# Fitting a Helical Minibinder to a Bacterial HU Protein

The surface covered by the binder was largely nonpolar. On this target, a bacterial DNA-binding protein of the HU family, it ran from helical residues such as Val34 and Leu97 across a strand and turn spanning Lys51 to Phe55, with charged groups around the rim. An 83-residue minibinder lay against it through helices 1 and 3.

Target sequence: MAEKKLITKEDLAEQLATTGRMQKGEATKAIEIVFAAIAQGLVDPEYGAVKIAGFGQFVLVERPSRTGVNPSNTDEKIEIPASRAVKFKPSKTLKDLVNGK

Starting binder: SNSIFALLIYAIVASVLLMAAARNLRKAIKSGSGKSIKEAKKAFEKAKNASKKLIEKAEERGFKDLAEELKEDIKDAEEIVNS

Backbone model:
Amino acid sequence: MAEKKLITKEDLAEQLATTGRMQKGEATKAIEIVFAAIAQGLVDPEYGAVKIAGFGQFVLVERPSRTGVNPSNTDEKIEIPASRAVKFKPSKTLKDLVNGK
Amino acid sequence: SNSIFALLIYAIVASVLLMAAARNLRKAIKSGSGKSIKEAKKAFEKAKNASKKLIEKAEERGFKDLAEELKEDIKDAEEIVNS
């Protein structure tokens, strides 16, 4: 099986710099601005979702607190606190692209 | 450029900026002065026009799902402003 590699922020900046005909420093800033805006939209108490045409939607979901056991010590009960998680729902455009359409 | 990947890059940026402009305009309406509202409205209209041009390009190239998603973007942004 072929080993799969990670695309990093640096790789994305290089791609954006090439496509947008800009310097890599400018491309890095643009990427950081976009993802900061996504994060701000997710943490905005009025919204909690960020929809991006052609890509998909980031959505907050609530996870309630629960009691569990330490898998290394089944006699120990642990409290797993309430949390929020981010889910990503791909758009049809993105789903079609990953399937070669 | 006419490839879907080039158009996707512009669509992602336009989508993020449109939603940010919509939220800023809504905030200005709720608590801002007339000048603040005027500036936020100008930015929102500029962002909508950029998305509309991308819709036209997507339709020209047969990327109907992308065009529909951008149209839903504009609808969602207008709803944010009016909420």

All structures and changes in binding described here were computed, not measured. Each mutant was made from the incumbent, the best design up to that point, and compared with it. Substitutions always refer to the binder.

## 1. E69D + I80L

In helix 3, Glu69 packed against target Ala53 and hydrogen-bonded to Ser91, Thr93 and the backbone of Gly54 and Thr93. Ile80 rested on target Tyr47. The mutant came out behind in the prediction.

Leu80 still met Tyr47, but Asp69 kept only the hydrogen bond to Gly54, and binder Ile9 lost contact with target Thr19. Aspartate, one methylene shorter than glutamate, probably could not reach the other partners, although the paired substitutions left the blame uncertain.

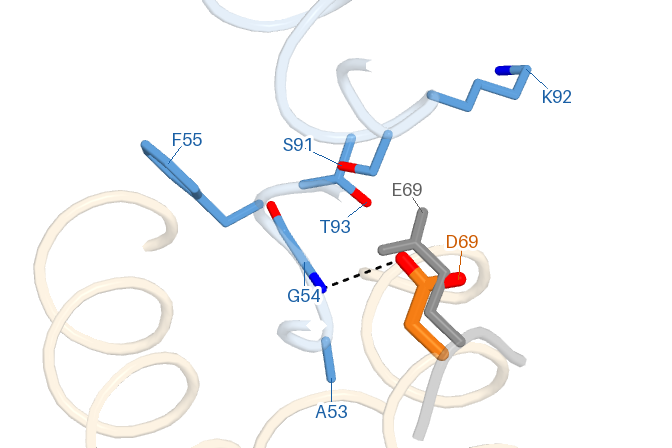
E69D beside target Ala53, Gly54, Ser91 and Thr93, with the old side chain gray, the new one orange and target residues blue. These views use one predicted model apiece and draw its polar contacts as dashes; the text goes by what most predictions agree on, which may be fewer bonds.

## 2. E72Q

Glu72, in helix 3, only grazed target Lys51. Replacing it left the prediction essentially level, and the incumbent stayed. Gln72 made the same marginal contact, suggesting that the charge contributed little.

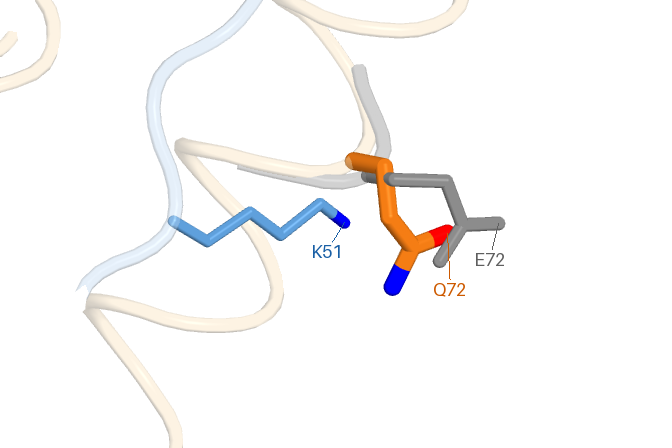
E72Q near target Lys51.

## 3. E69D

This substitution shortened Glu69 alone, at the center of its hydrogen bonds to target Gly54, Ser91 and Thr93. In the prediction, the mutant fell behind. It could not be placed reliably on the target, so its contacts were unknown. Keeping the negative charge was evidently insufficient, which pointed to the importance of reach.

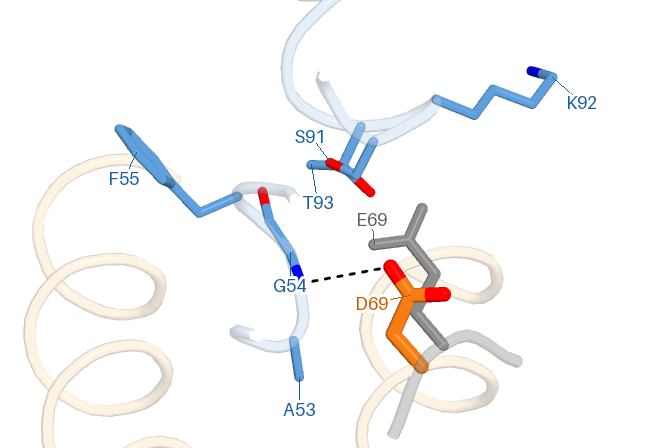
E69D with target Ala53, Gly54, Ser91 and Thr93.

## 4. S15L

Ser15, in helix 1, lay against target Ile52 and Ala53 and hydrogen-bonded to the backbone of Lys51 and Ala53. The leucine mutant came out far behind in the prediction, with no dependable binding geometry. Leucine has no hydroxyl to offer the strand, and its bulk probably did not fit so close to the backbone.

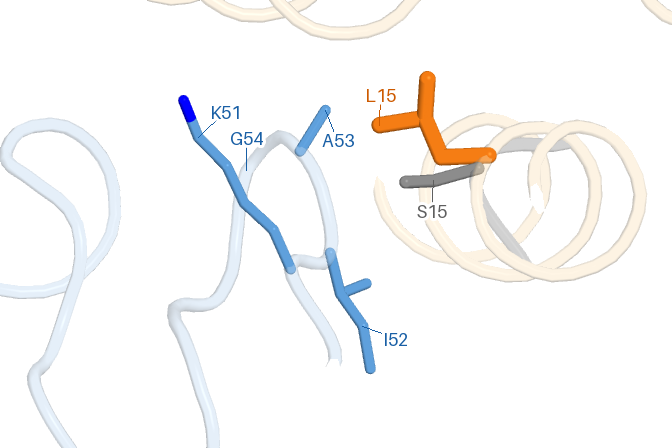
S15L laid onto the incumbent's pose, with target Lys51, Ile52 and Ala53.

## 5. L70Y

Leu70 packed from helix 3 onto target Ala53. With tyrosine there, the design finished far behind in the prediction. No convincing complex emerged; the large, rigid ring may have crowded the target's turn or the binder's own helices.

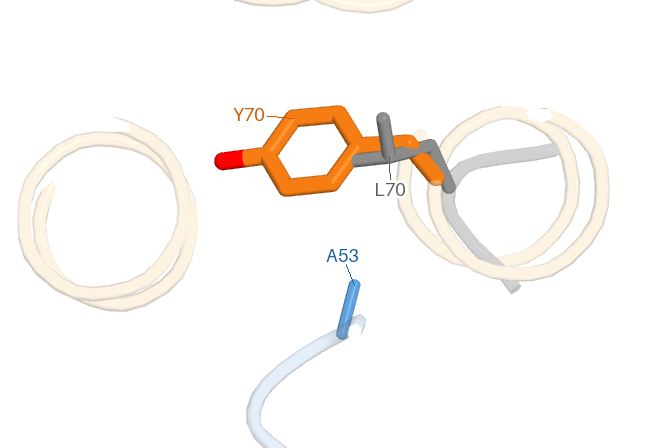
L70Y next to target Ala53.

## 6. A20V

Ala20, in helix 1, had no consistent contact with the target. The valine mutant came out ahead in the prediction and became the incumbent.

Val20 just brushed target Ala37. Elsewhere, binder Met19 gained packing against target Val50, while Ser15 lost its packing on Ala53. The new contact at position 20 was so light that the benefit may have been indirect, through a small adjustment in how the helix sat.

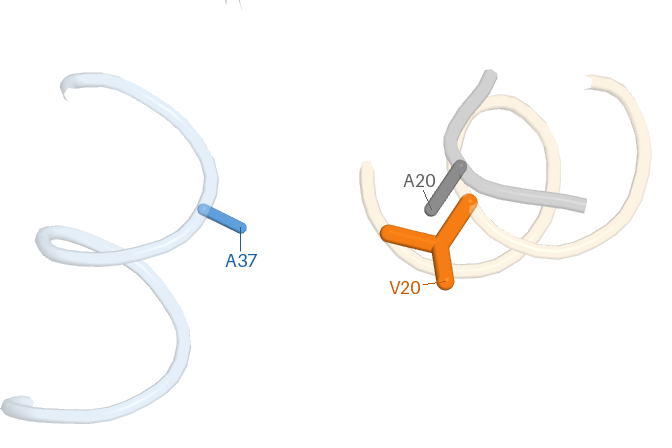
A20V near target Ala37.

## 7. R23L

Arg23, farther along helix 1, lay against target Tyr47. The prediction put the leucine mutant behind. Leu23 still packed on the same ring, so that contact did not explain the loss. Arginine's length and polar, charged tip may have suited this edge, near the target's acidic Asp44 and Glu46.

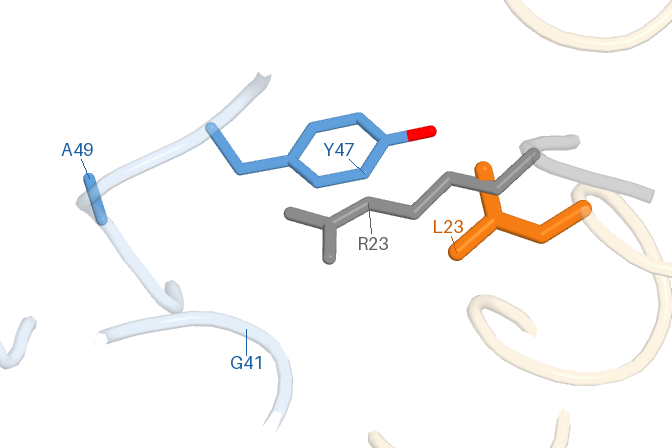
R23L with target Gly41, Tyr47 and Ala49.

## 8. I4F + Y10F

Near the start of helix 1, Ile4 scarcely reached target Leu97, and Tyr10 only skimmed Thr19. Together, the substitutions came out ahead in the prediction, and both were carried forward.

Phe4 now packed on Leu97 and Phe10 on target Gly20. Binder Arg23 gained a hydrogen bond to the backbone of Gly41, while Ser15 recovered its packing on Ala53 but lost its bond to Lys51. Both rings plausibly covered more nonpolar surface, since phenylalanine reaches farther than isoleucine and glycine leaves room for a close approach. Their separate contributions were unknown.

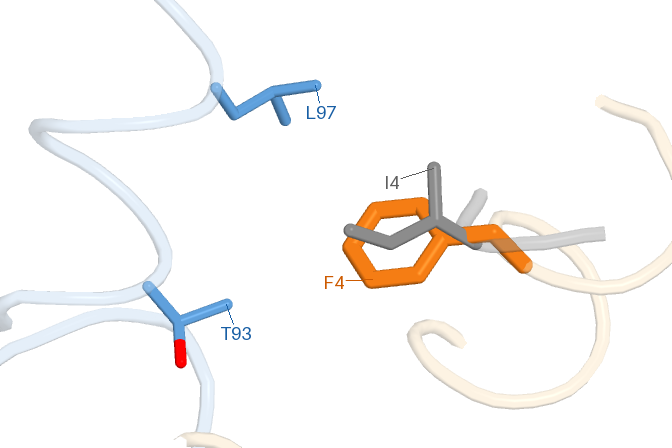
I4F with target Thr93 and Leu97.

## 9. V13I + L17F

In the middle of helix 1, Val13 made glancing contact with target Val34, and Leu17 had no regular partner. This mutant moved ahead in the prediction and replaced the incumbent. Ile13 packed against target Leu16, and Phe17 against Ile33. Larger hydrophobic side chains had apparently closed gaps beside the target's helices, though this comparison could not show which mattered.

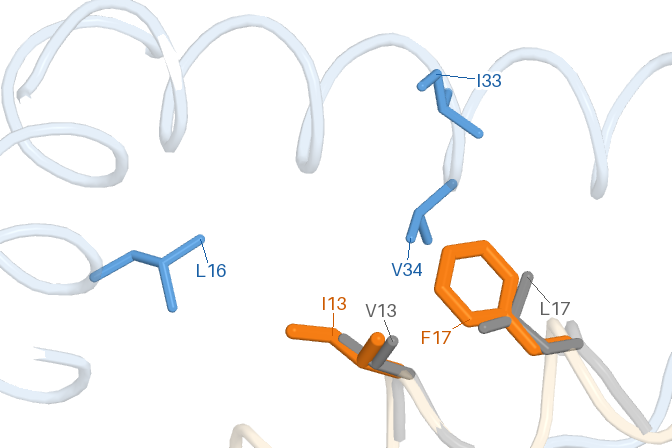
V13I + L17F with target Leu16, Ile33 and Val34.

## 10. F17L

Phe17, which rested on target Ile33, was returned to leucine. The two designs came out about even in the prediction, and the incumbent kept Phe17.

Leu17 lost the contact at no clear cost. Because this mutant retained Ile13, the preceding gain probably came mainly from V13I. A visible contact was not necessarily a valuable one.

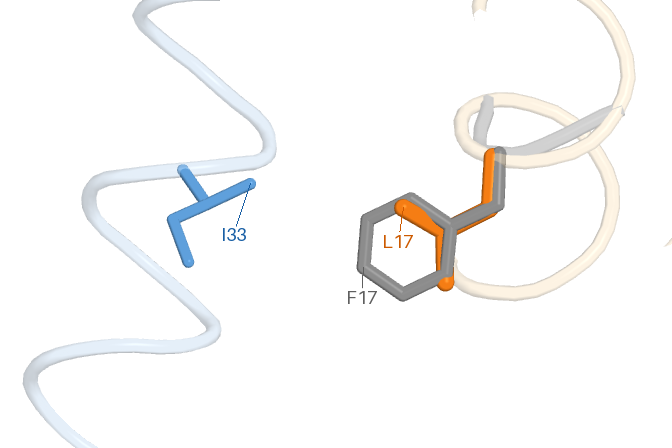
F17L beside target Ile33.

## 11. L8A + L66I

Leu8, in helix 1, covered target Gly54, while Leu66, in helix 3, made a backbone hydrogen bond to Thr93. The pair came out far behind in the prediction, and the binder's position became uncertain. Alanine may have left a cavity over the glycine, or β-branched isoleucine may have disturbed helix 3. Neither was tested alone.

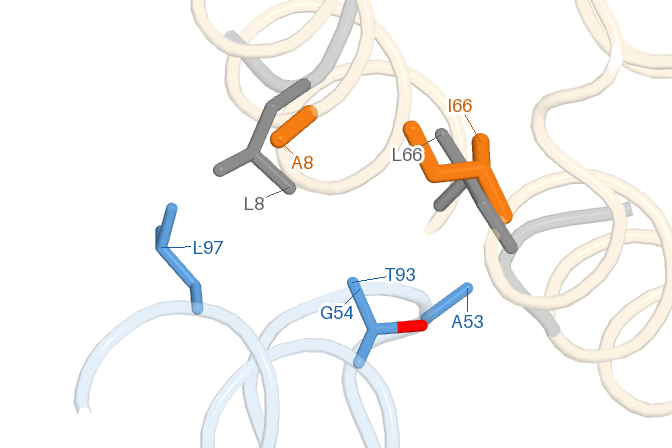
L8A + L66I laid onto the incumbent's pose, with target Ala53, Gly54, Thr93 and Leu97.

## 12. K27F + I80F

At the rim, Lys27 of helix 1 lightly touched target Asp44, and Ile80 of helix 3 packed on Tyr47. The double mutant ended up behind in the prediction.

Phe27 found no stable partner, whereas Phe80 met both Glu46 and Tyr47. Binder Met19 gained packing on target Ala37, and Arg23 formed a salt bridge to Asp44 while losing a hydrogen bond to the backbone of Ala49. These mixed changes gave no clear explanation, but aromatic rings may have suited the acidic rim poorly.

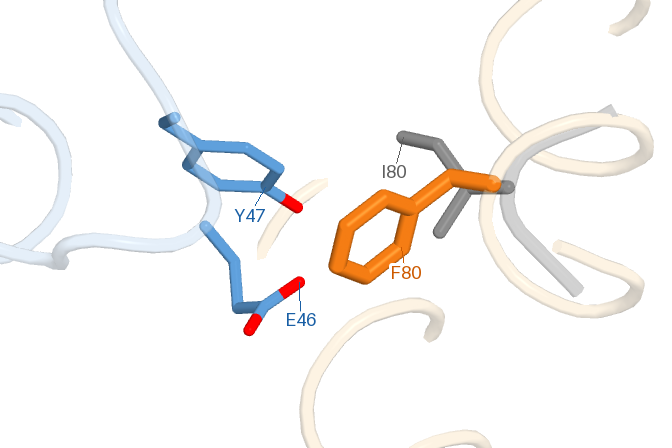
I80F with target Glu46 and Tyr47.

## 13. S15V + E69N

Both original residues hydrogen-bonded to the target, Ser15 to the backbone of Ala53 and Glu69 to Gly54, Ser91 and Thr93. The prediction left this mutant far behind, without a trustworthy placement. Valine removed a hydroxyl and added a branch, while asparagine was shorter than glutamate and uncharged. Either could have disrupted the interface.

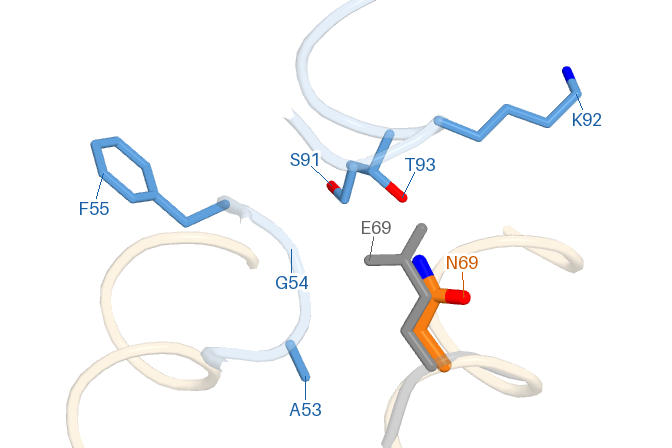
E69N laid onto the incumbent's pose, with target Ala53, Gly54, Ser91 and Thr93.

## 14. A11S

Ala11, in helix 1, made only faint contact with target Ala53. Serine made no appreciable difference to the prediction and was not adopted. It remained just as marginal, its hydroxyl apparently finding no useful partner.

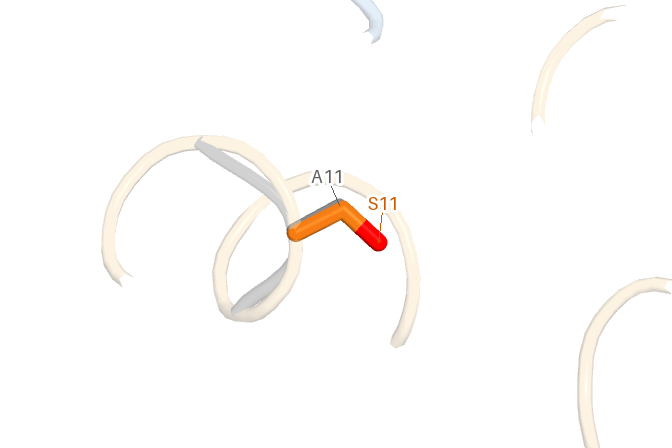
A11S, with no target residue close enough to be drawn.

## 15. F5A + E69S

Phe5 packed from helix 1 against target Leu97, and Glu69 linked Gly54, Ser91 and Thr93. Trimming both sent the mutant far behind in the prediction. No well-defined complex was obtained. Alanine removed a broad hydrophobic surface, and serine was probably too short to span glutamate's partners, but the two effects could not be separated.

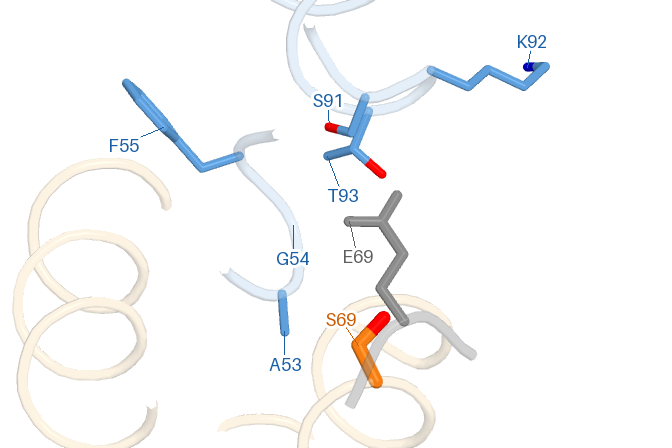
E69S with target Ala53, Gly54, Ser91 and Thr93.

## 16. S15T

Ser15 nestled against target Ile52 and Ala53, hydrogen-bonding to the latter's backbone. Threonine, larger by one methyl group, came out far behind in the prediction.

Thr15 kept only the packing on Ile52. Binder Asp73 now contacted Ala53 and bonded to its backbone, while Arg23 lost its bonds to target Gly41 and Ala49. The extra methyl probably shifted the helix. Together with the leucine and valine mutants, this suggested a site where even a hydroxyl could not compensate for added bulk.

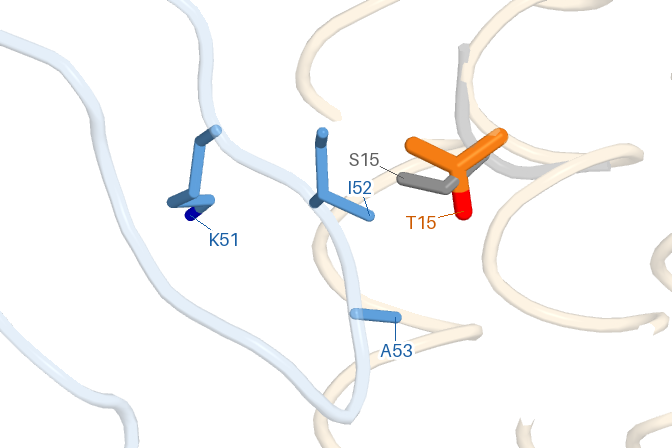
S15T with target Lys51, Ile52 and Ala53.

## The resulting design

The best design was mutant 9, carrying I4F + Y10F + V13I + L17F + A20V. It came out far ahead of the starting binder in the prediction, with a confidently modelled interface.

Final binder: SNSFFALLIFAIIASVFLMVAARNLRKAIKSGSGKSIKEAKKAFEKAKNASKKLIEKAEERGFKDLAEELKEDIKDAEEIVNS

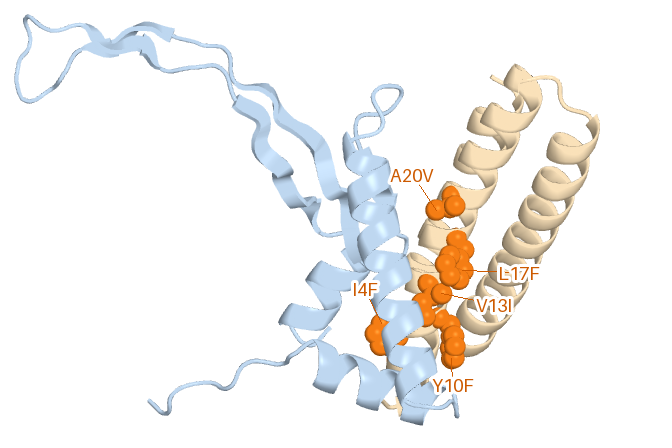
The whole final complex, with the target pale blue, the binder pale orange and the side chains that differ from the start shown as orange spheres.

## What this target wanted from a binder

The predictions favored a continuous hydrophobic face on helix 1. Binder Phe4 and Phe5 covered target Leu97, Leu8 and Phe10 lay over Gly54 and Gly20, and Ile12 and Val16 met Ile52. Modest enlargement was favored at position 20 and probably at 13, while position 17 accepted leucine or phenylalanine.

Around the target's Ala53 and Gly54, the predictions favored an exact fit: a small serine at binder position 15, a full-length glutamate at 69, and leucine over tyrosine at 70. At the rim they preferred arginine at 23, and the final model held salt bridges from binder Arg26 to Glu46, Asp65 to Lys92, and Glu72 and Asp76 to Lys51. Positions 11 and 72 tolerated the conservative substitutions tried.

The clearest changes to avoid were added bulk at 15 or 70 and shortening at 69. Trimming Phe5 or Leu8, branching at 66 and placing aromatic rings at 27 and 80 also looked unfavorable, though each was tested only in combination.